Researcher: The starting design is a nanobody against a bacterial DUF6794 domain-containing protein.

Target sequence: MSDEVRWPRTVDQAVGVLLGLLPEDQKAKIAAMAECDLIMLHFGLGAWIRSHFGLWSGNEALLADTGTRHADDAAMVIIEALWRRLREAVVKVH

Starting nanobody: EVQLVESGGGLVQPGGSLTLSCAASGSDFSGYDMAWYRQAPGKKRELVAGIEVGRHPYYMDSVKGRFTISRDNAKNSVYLQMNSLRAEDTAVYYCAAYEASTPLFYVYWGQGTLVTVSS

The two are predicted to dock like this:
């Protein structure tokens, strides 16, 4: 079994990793985006998520938690969740 | 710094085909994810297709089965073969490049090439 890799297994865990990883200026840029523009992150951040969270490599738990069957859709669910979290955090800390 | 130049746009009849090219220069192209976007008059730019470093291509549903993206790292180029063109495909098509090794979203854009699908 190849699950000794410490990938996040839920959307909430994935968002938590990204919140700790992303620079504050990038978080601000994401928070300022309209929801309809989040597809612009499909490459770049989305591609990073797919490769580093094992979405191509057998992280079935995370795929299941996103409610999707493909790494591309799963990464977008995670990005949307991150975006919602960042908008809450921006309102709170300002 | 990556510089991107698109070519191959033009006027074509419905059902026709075009091949778009995007030539990259200025740095190591092999480390970039590449994508094609398009923007029709009065609409927001939308993703069409992309290819991650080392992965198979990704296509939006509206073009799947009709468009094919490919890359040639030796020529520092990415291509979009567009078949079975429809009026709805009329747009300025843009090539975009993203650095694959970082979670930061850096996007380099080409100048665009116009595709018109009209009788």

How does it sit on the target?

Modeller: Every structure and binding effect here is predicted, not measured. Numbering runs sequentially along each chain, without an antibody scheme.

The binder's Ala35, Leu47, Glu52, Tyr58 and Tyr98 surround target Phe43. In CDR2, Glu52 also forms a salt bridge with target Arg50, while Arg55 and His56 lie against target Trp56. In CDR3, Pro103 meets target Leu22 and Trp48, and Phe105 meets target Lys29, Ile30 and Leu41. The framework covers target Met40 with Tyr37 and Trp109, and pairs Lys44 with target Asp37.

Researcher: What does Pro57Thr do in CDR2?

Modeller: Predicted affinity is much higher, and this variant becomes the incumbent, the design that further edits build on. Proline has no steady target contact and threonine only grazes target Asp72, so the effect is probably indirect, perhaps through a freer backbone. The binder's Glu52 shifts from target Phe43 to Trp56, which binder Arg55 leaves, and the backbone of binder Phe105 gains a hydrogen bond to target Gln26.

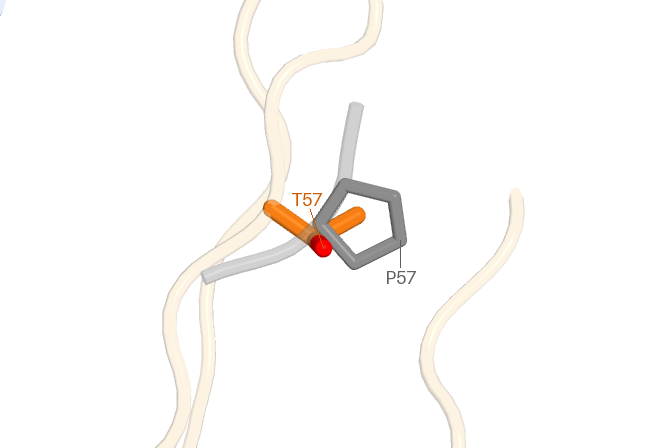
Pro57Thr, with the old side chain gray and the new one orange; target residues, blue in close-ups, are too distant to appear here. Here and below, any dashes link polar atoms that lie close in one sampled model; the text counts only contacts that most of the models share.

Researcher: And Ala35Ile with Phe105Ala?

Modeller: The pair ranks far lower and is dropped. Isoleucine in CDR1 keeps alanine's contact with target Phe43. In CDR3, however, Phe105 lies against target Gln26, Ile30, Leu41 and Gly44, and alanine retains neither that packing nor the backbone hydrogen bond. Vacating this partly hydrophobic patch is a likely cost, though the edits aren't separated.

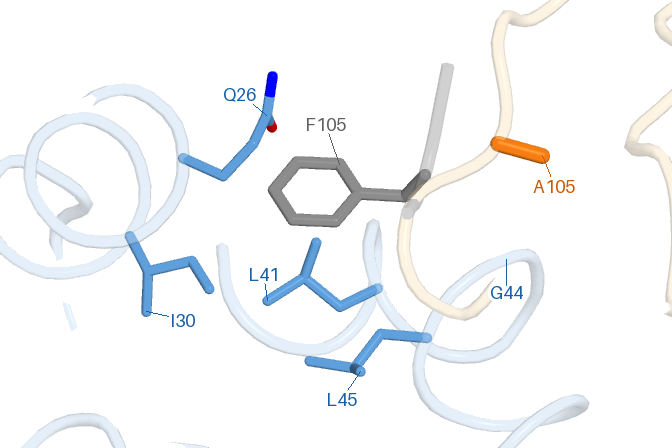
Phe105Ala with target Gln26, Ile30, Leu41, Gly44 and Leu45.

Researcher: What about His56Phe with Pro103Tyr?

Modeller: Predicted binding is greatly reduced, so the incumbent stays. It has His56 against target Trp56 and Pro103 against target Leu22 and Trp48, but the variant can't be placed reliably enough to compare contacts. Tyrosine may fit poorly where a compact proline shapes the loop.

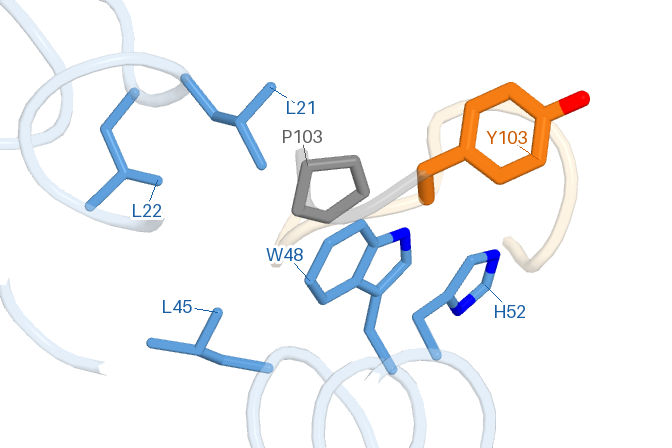
Pro103Tyr with target Leu21, Leu22, Leu45, Trp48 and His52.

Researcher: How do Glu99Leu and Leu104Asp fare in CDR3?

Modeller: They come out ahead in the prediction, and both are carried forward. Position 99 has no steady target contact either way. Asp104 lies against target Pro23 and Gln26 as leucine did, and binder Tyr106 gains a hydrogen bond to target Asp25. Aspartate may suit this polar edge better, but neither edit can take the credit alone.

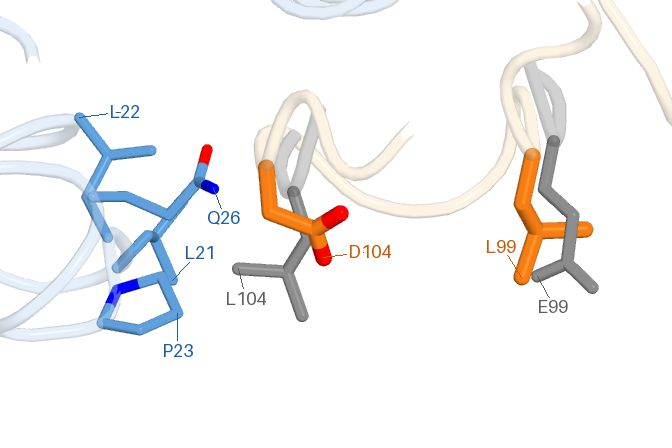
Leu104Asp and Glu99Leu with target Leu21, Leu22, Pro23 and Gln26.

Researcher: What happens with His56Asn and Thr102Ala?

Modeller: That variant is predicted to bind much worse and is set aside. Asn56 still meets target Trp56, and position 102 brushes target Trp48 before and after. The losses lie elsewhere: binder Tyr58, Met60 and Pro103 let go of target Asp72, Ile39 and Leu22, respectively. That suggests a broader shift, which the local contacts don't explain.

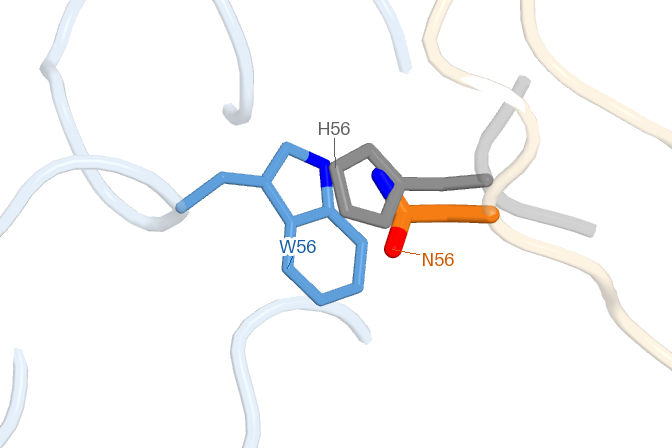
His56Asn beside target Trp56.

Researcher: And the round with Ala35Trp and Gly50Tyr?

Modeller: It ranks far below the incumbent, with no dependable pose. The binder's Ala35 touches target Phe43, and its Gly50 just reaches the same ring. Two large aromatics plausibly fill the space that ring needs.

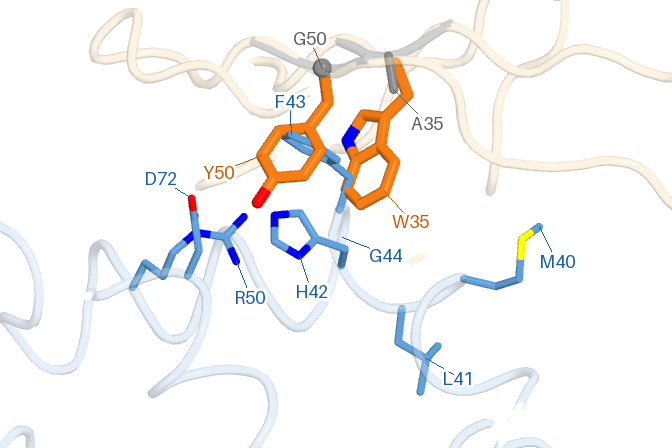
Ala35Trp and Gly50Tyr laid onto the earlier design's pose, with target residues including Met40, His42, Phe43 and Arg50.

Researcher: What does His56Leu with Pro103Val give?

Modeller: Much lower predicted affinity, and neither is kept. The pose is too uncertain to say what becomes of the contacts with target Trp56, Leu22 and Trp48. Leucine lacks histidine's polar ring and valine lacks proline's backbone constraint; either could matter.

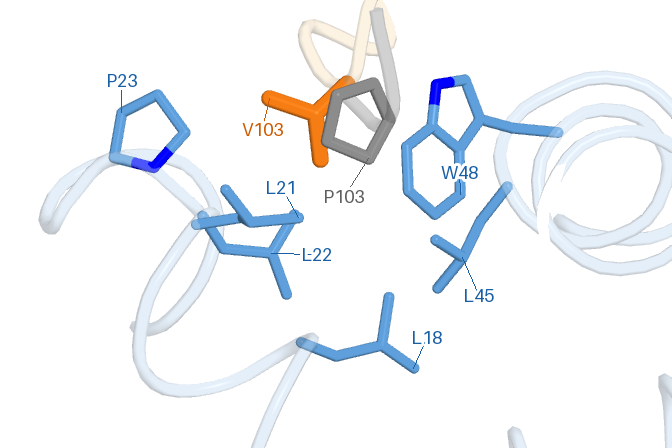
Pro103Val with nearby target residues, including Leu22, Leu45 and Trp48.

Researcher: How about Gly31Leu in CDR1?

Modeller: Predicted binding is essentially unchanged, so the incumbent stands. Neither residue makes steady contact with the target, which presumably leaves the added hydrophobic group nothing to work on. Binder Asp104 loses its packing against target Gln26 at no evident cost.

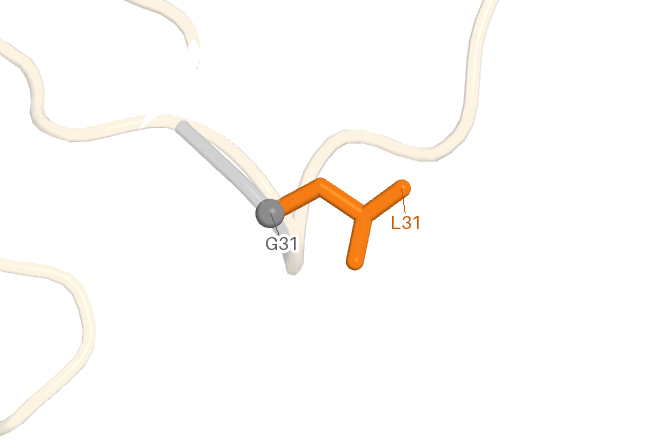
Gly31Leu, with no target residue near enough to draw.

Researcher: What about Asp33Asn together with His56Asn?

Modeller: They come out far behind in the prediction and are dropped. Asn56 stays on target Trp56, while CDR1 position 33 moves from target Ala47 to Phe43. Binder Glu52 also picks up target Phe43 and loses a hydrogen bond to target Trp56, and binder Tyr58 and Met60 again lose contacts. The charge of Asp33 may help arrange its neighbours, but this pair can't establish that.

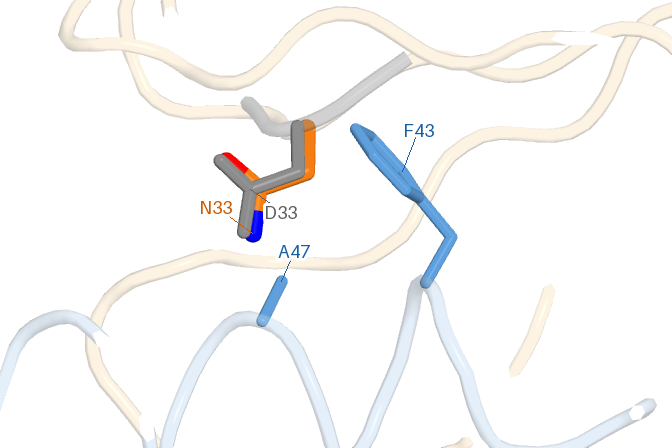
Asp33Asn with target Phe43 and Ala47.

Researcher: And Tyr106Ser with Val107Gly in CDR3?

Modeller: Predicted binding is improved, making this the incumbent. Tyr106 hydrogen-bonds to target Asp25 and leans on Gln26, whereas serine hydrogen-bonds to Gln26 itself. Position 107 has no steady contact in either form. Binder Phe105 now reaches target Leu45, although binder Asp104 leaves target Pro23. Smaller neighbours may together let the phenylalanine settle further into its patch.

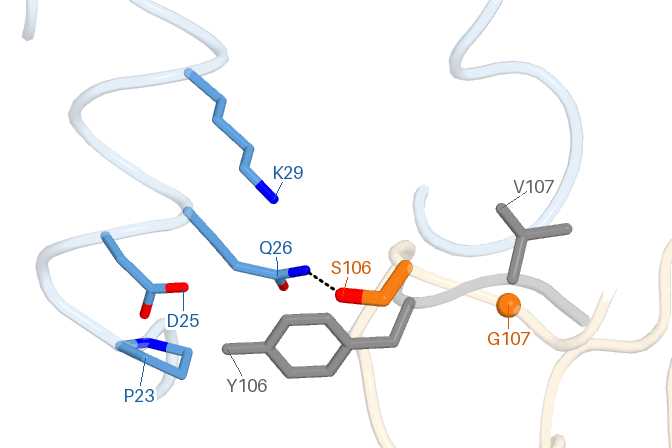
Tyr106Ser and Val107Gly with target Pro23, Asp25, Gln26 and Lys29.

Researcher: What does Asp33Ile do by itself?

Modeller: It ranks far lower, so aspartate stays. Isoleucine keeps target Ala47 and adds Phe43, but two hydrogen bonds disappear: binder Glu52 to target Trp56, and the backbone of binder Ser101 to target Trp48. As in the Asp33Asn variant, Glu52 moves against target Phe43. Aspartate seems to support a polar arrangement that extra hydrophobic contact can't replace.

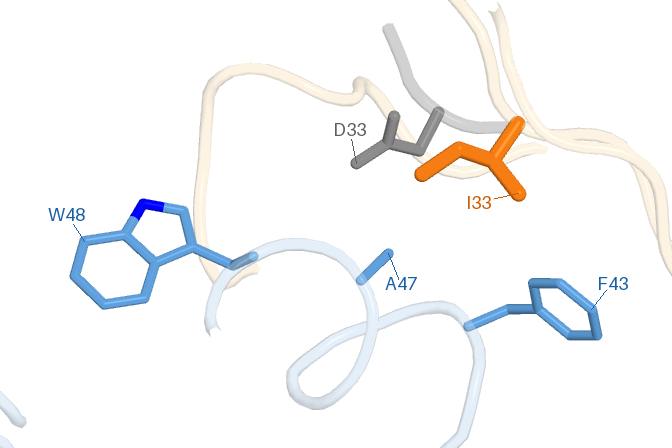
Asp33Ile with target Phe43, Ala47 and Trp48.

Researcher: How do His56Met and Pro103Met compare?

Modeller: Predicted affinity is far lower than the incumbent's. Met103 keeps target Leu22 and Trp48 and adds Leu21 and Pro23, but Met56 loses target Trp56. The binder also gives up the Glu52 hydrogen bond to that tryptophan and the Lys44 salt bridge with target Asp37. Gains elsewhere apparently don't compensate, so touching more residues need not mean fitting better.

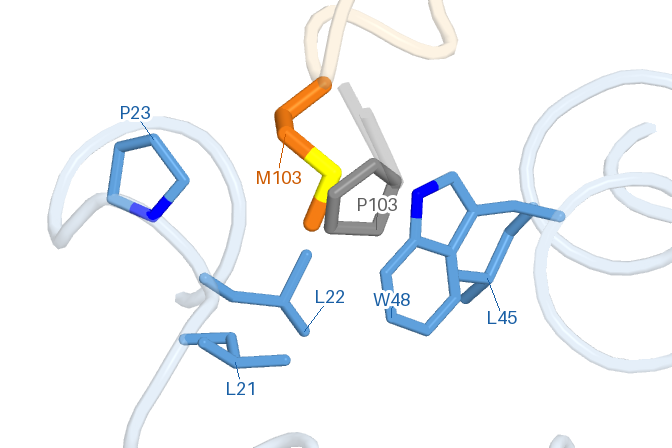
Pro103Met with target Leu21, Leu22, Pro23, Leu45 and Trp48.

Researcher: And Ser101Ala?

Modeller: It ranks about level and isn't adopted. This CDR3 residue hydrogen-bonds to target Trp48 through its backbone, which alanine does too, so the hydroxyl appears dispensable.

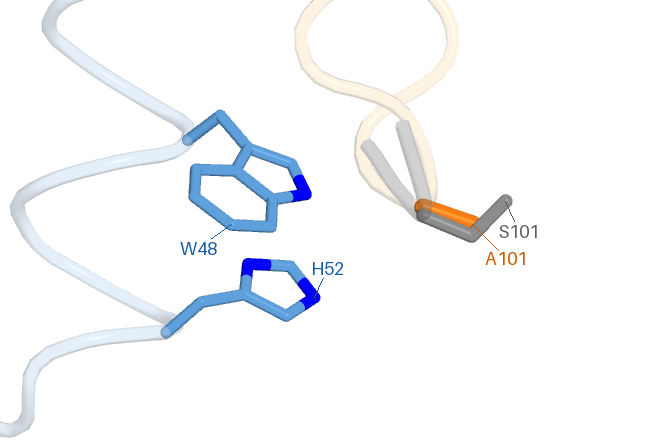
Ser101Ala with target Trp48 and His52.

Researcher: What about Ser101Thr with Ser106Glu?

Modeller: Predicted binding is about the same, and both serines stay. Threonine preserves the backbone bond to target Trp48. Glu106 trades the hydrogen bond to target Gln26 for packing and a salt bridge with target Lys29, while binder Phe105 loses target Gly44. One polar partner may simply substitute for another.

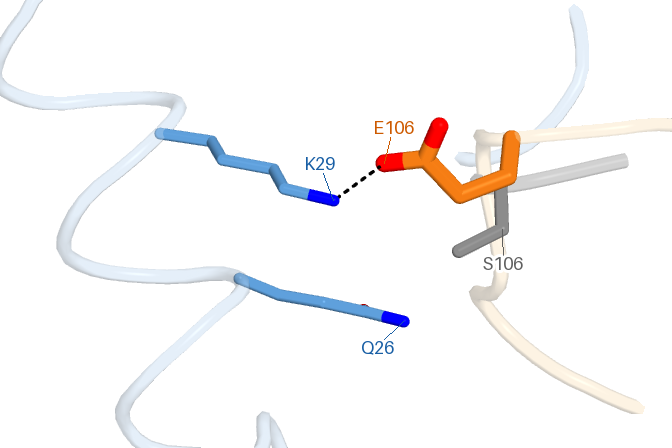
Ser106Glu with target Gln26 and Lys29.

Researcher: What comes of His56Phe with Tyr98Ser?

Modeller: The variant is predicted to bind far worse and is discarded. Phe56 still rests on target Trp56. Tyr98 in CDR3 covers target Phe43 and Gly44, which serine hardly reaches, and the bond from binder Ser101 to target Trp48 is lost. Glycine leaves room for a ring to lie close, so losing tyrosine is a plausible cause, though His56Phe may contribute.

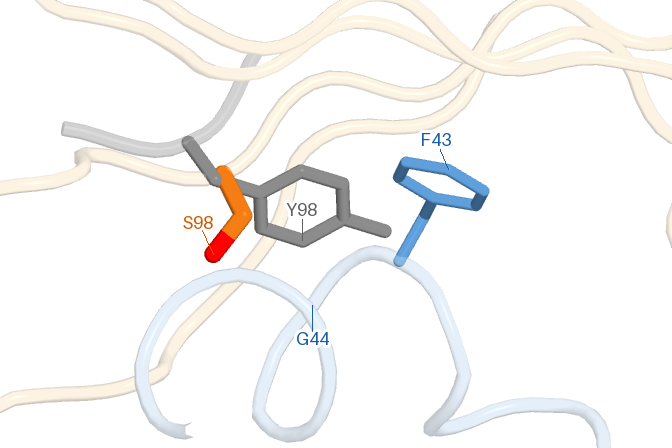
Tyr98Ser with target Phe43 and Gly44.

Researcher: And Ala35Tyr with Tyr98Asp?

Modeller: They fall far behind the incumbent in the prediction, and no trustworthy pose emerges. Both original residues touch target Phe43. Tyr35 could crowd that ring, while Asp98 would replace an aromatic wall with a charge that is costly to bury.

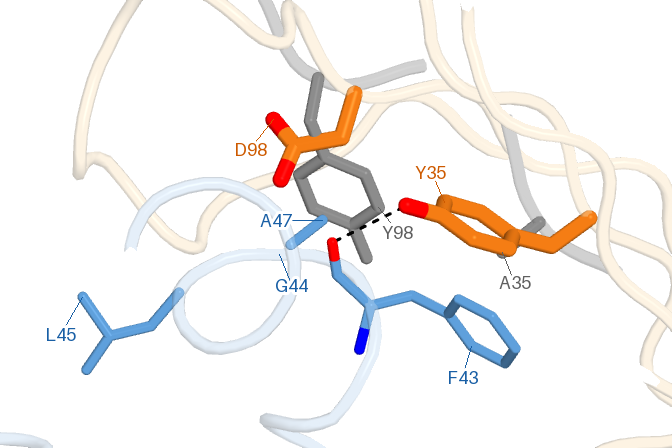
Tyr98Asp and Ala35Tyr with target Phe43, Gly44, Leu45 and Ala47.

Researcher: How do Glu52Asp and Tyr58Phe fare in CDR2?

Modeller: Predicted affinity hardly moves, so the incumbent remains. Phe58 keeps tyrosine's contacts with target His42, Phe43 and Asp72, suggesting the ring is enough. The shorter Asp52 loses the salt bridge to target Arg50 and the hydrogen bond to target Trp56, but also escapes the like charge of target Asp72. Binder His56 gains a hydrogen bond to that tryptophan, so these effects may cancel.

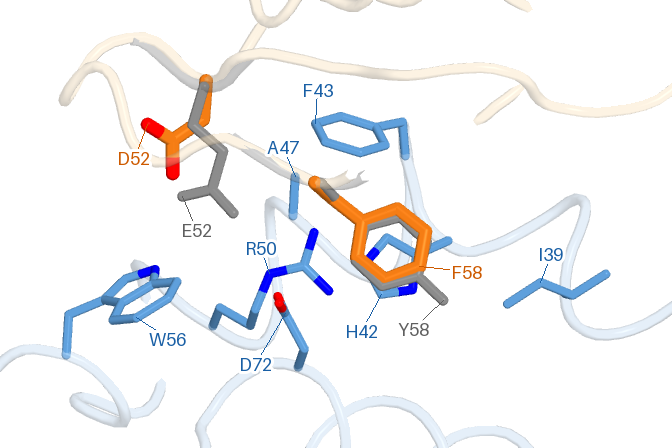
Tyr58Phe and Glu52Asp with target residues including His42, Phe43, Arg50, Trp56 and Asp72.

Researcher: What does His56Asn do alone?

Modeller: It ranks about even, and histidine is retained. Both side chains lie against target Trp56. This points to Thr102Ala and Asp33Asn as the likelier causes of the losses in their rounds, although those involved an earlier incumbent and the edits could interact.

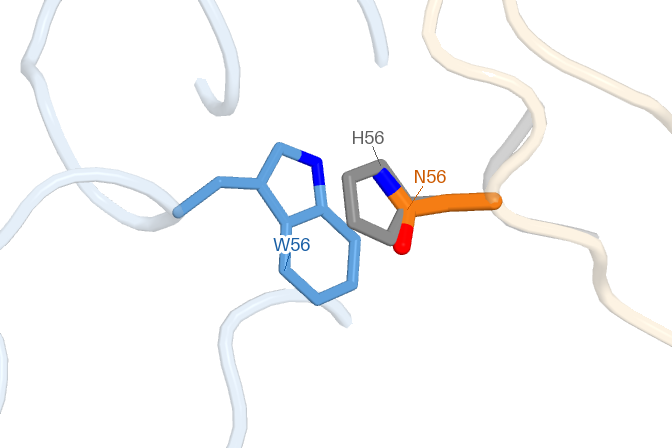
His56Asn next to target Trp56.

Researcher: Which design is best overall?

Modeller: The incumbent carrying Pro57Thr, Glu99Leu, Leu104Asp, Tyr106Ser and Val107Gly. It is predicted to bind far better than the start, and its interface is modelled with confidence.

Its sequence: EVQLVESGGGLVQPGGSLTLSCAASGSDFSGYDMAWYRQAPGKKRELVAGIEVGRHTYYMDSVKGRFTISRDNAKNSVYLQMNSLRAEDTAVYYCAAYLASTPDFSGYWGQGTLVTVSS

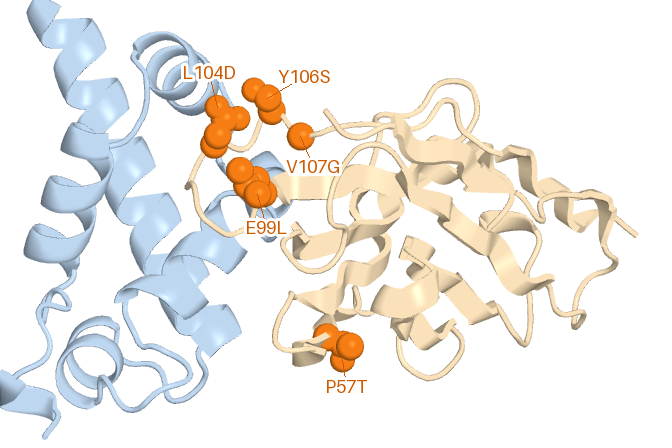
The whole final complex, target pale blue and binder pale orange, with side chains that differ from the start as orange spheres.

Researcher: So what does this target want from a binder?

Modeller: The predictions favor a pocket for target Phe43, with small binder residues at 35 and 50, Leu47 alongside, and aromatic rings at 58 and 98. In CDR3 they favor Pro103 against target Leu22 and Trp48, and Phe105 against target Ile30, Leu41 and Leu45, flanked by short polar residues that hydrogen-bond to target Gln26. Much of this rests on paired edits, so individual preferences are inferred.

Single edits support threonine over proline at binder position 57 and aspartate over isoleucine at 33. Histidine or asparagine serves at 56, facing target Trp56, and Thr102 is probably worth keeping. The binder has some latitude at 31, 52, 101 and 106.

The predictions argue against crowding target Phe43, stripping the binder's rings at 98 or 105, or replacing His56 and Pro103 together with hydrophobic residues. Added packing is a poor trade here when the surrounding hydrogen bonds are lost with it.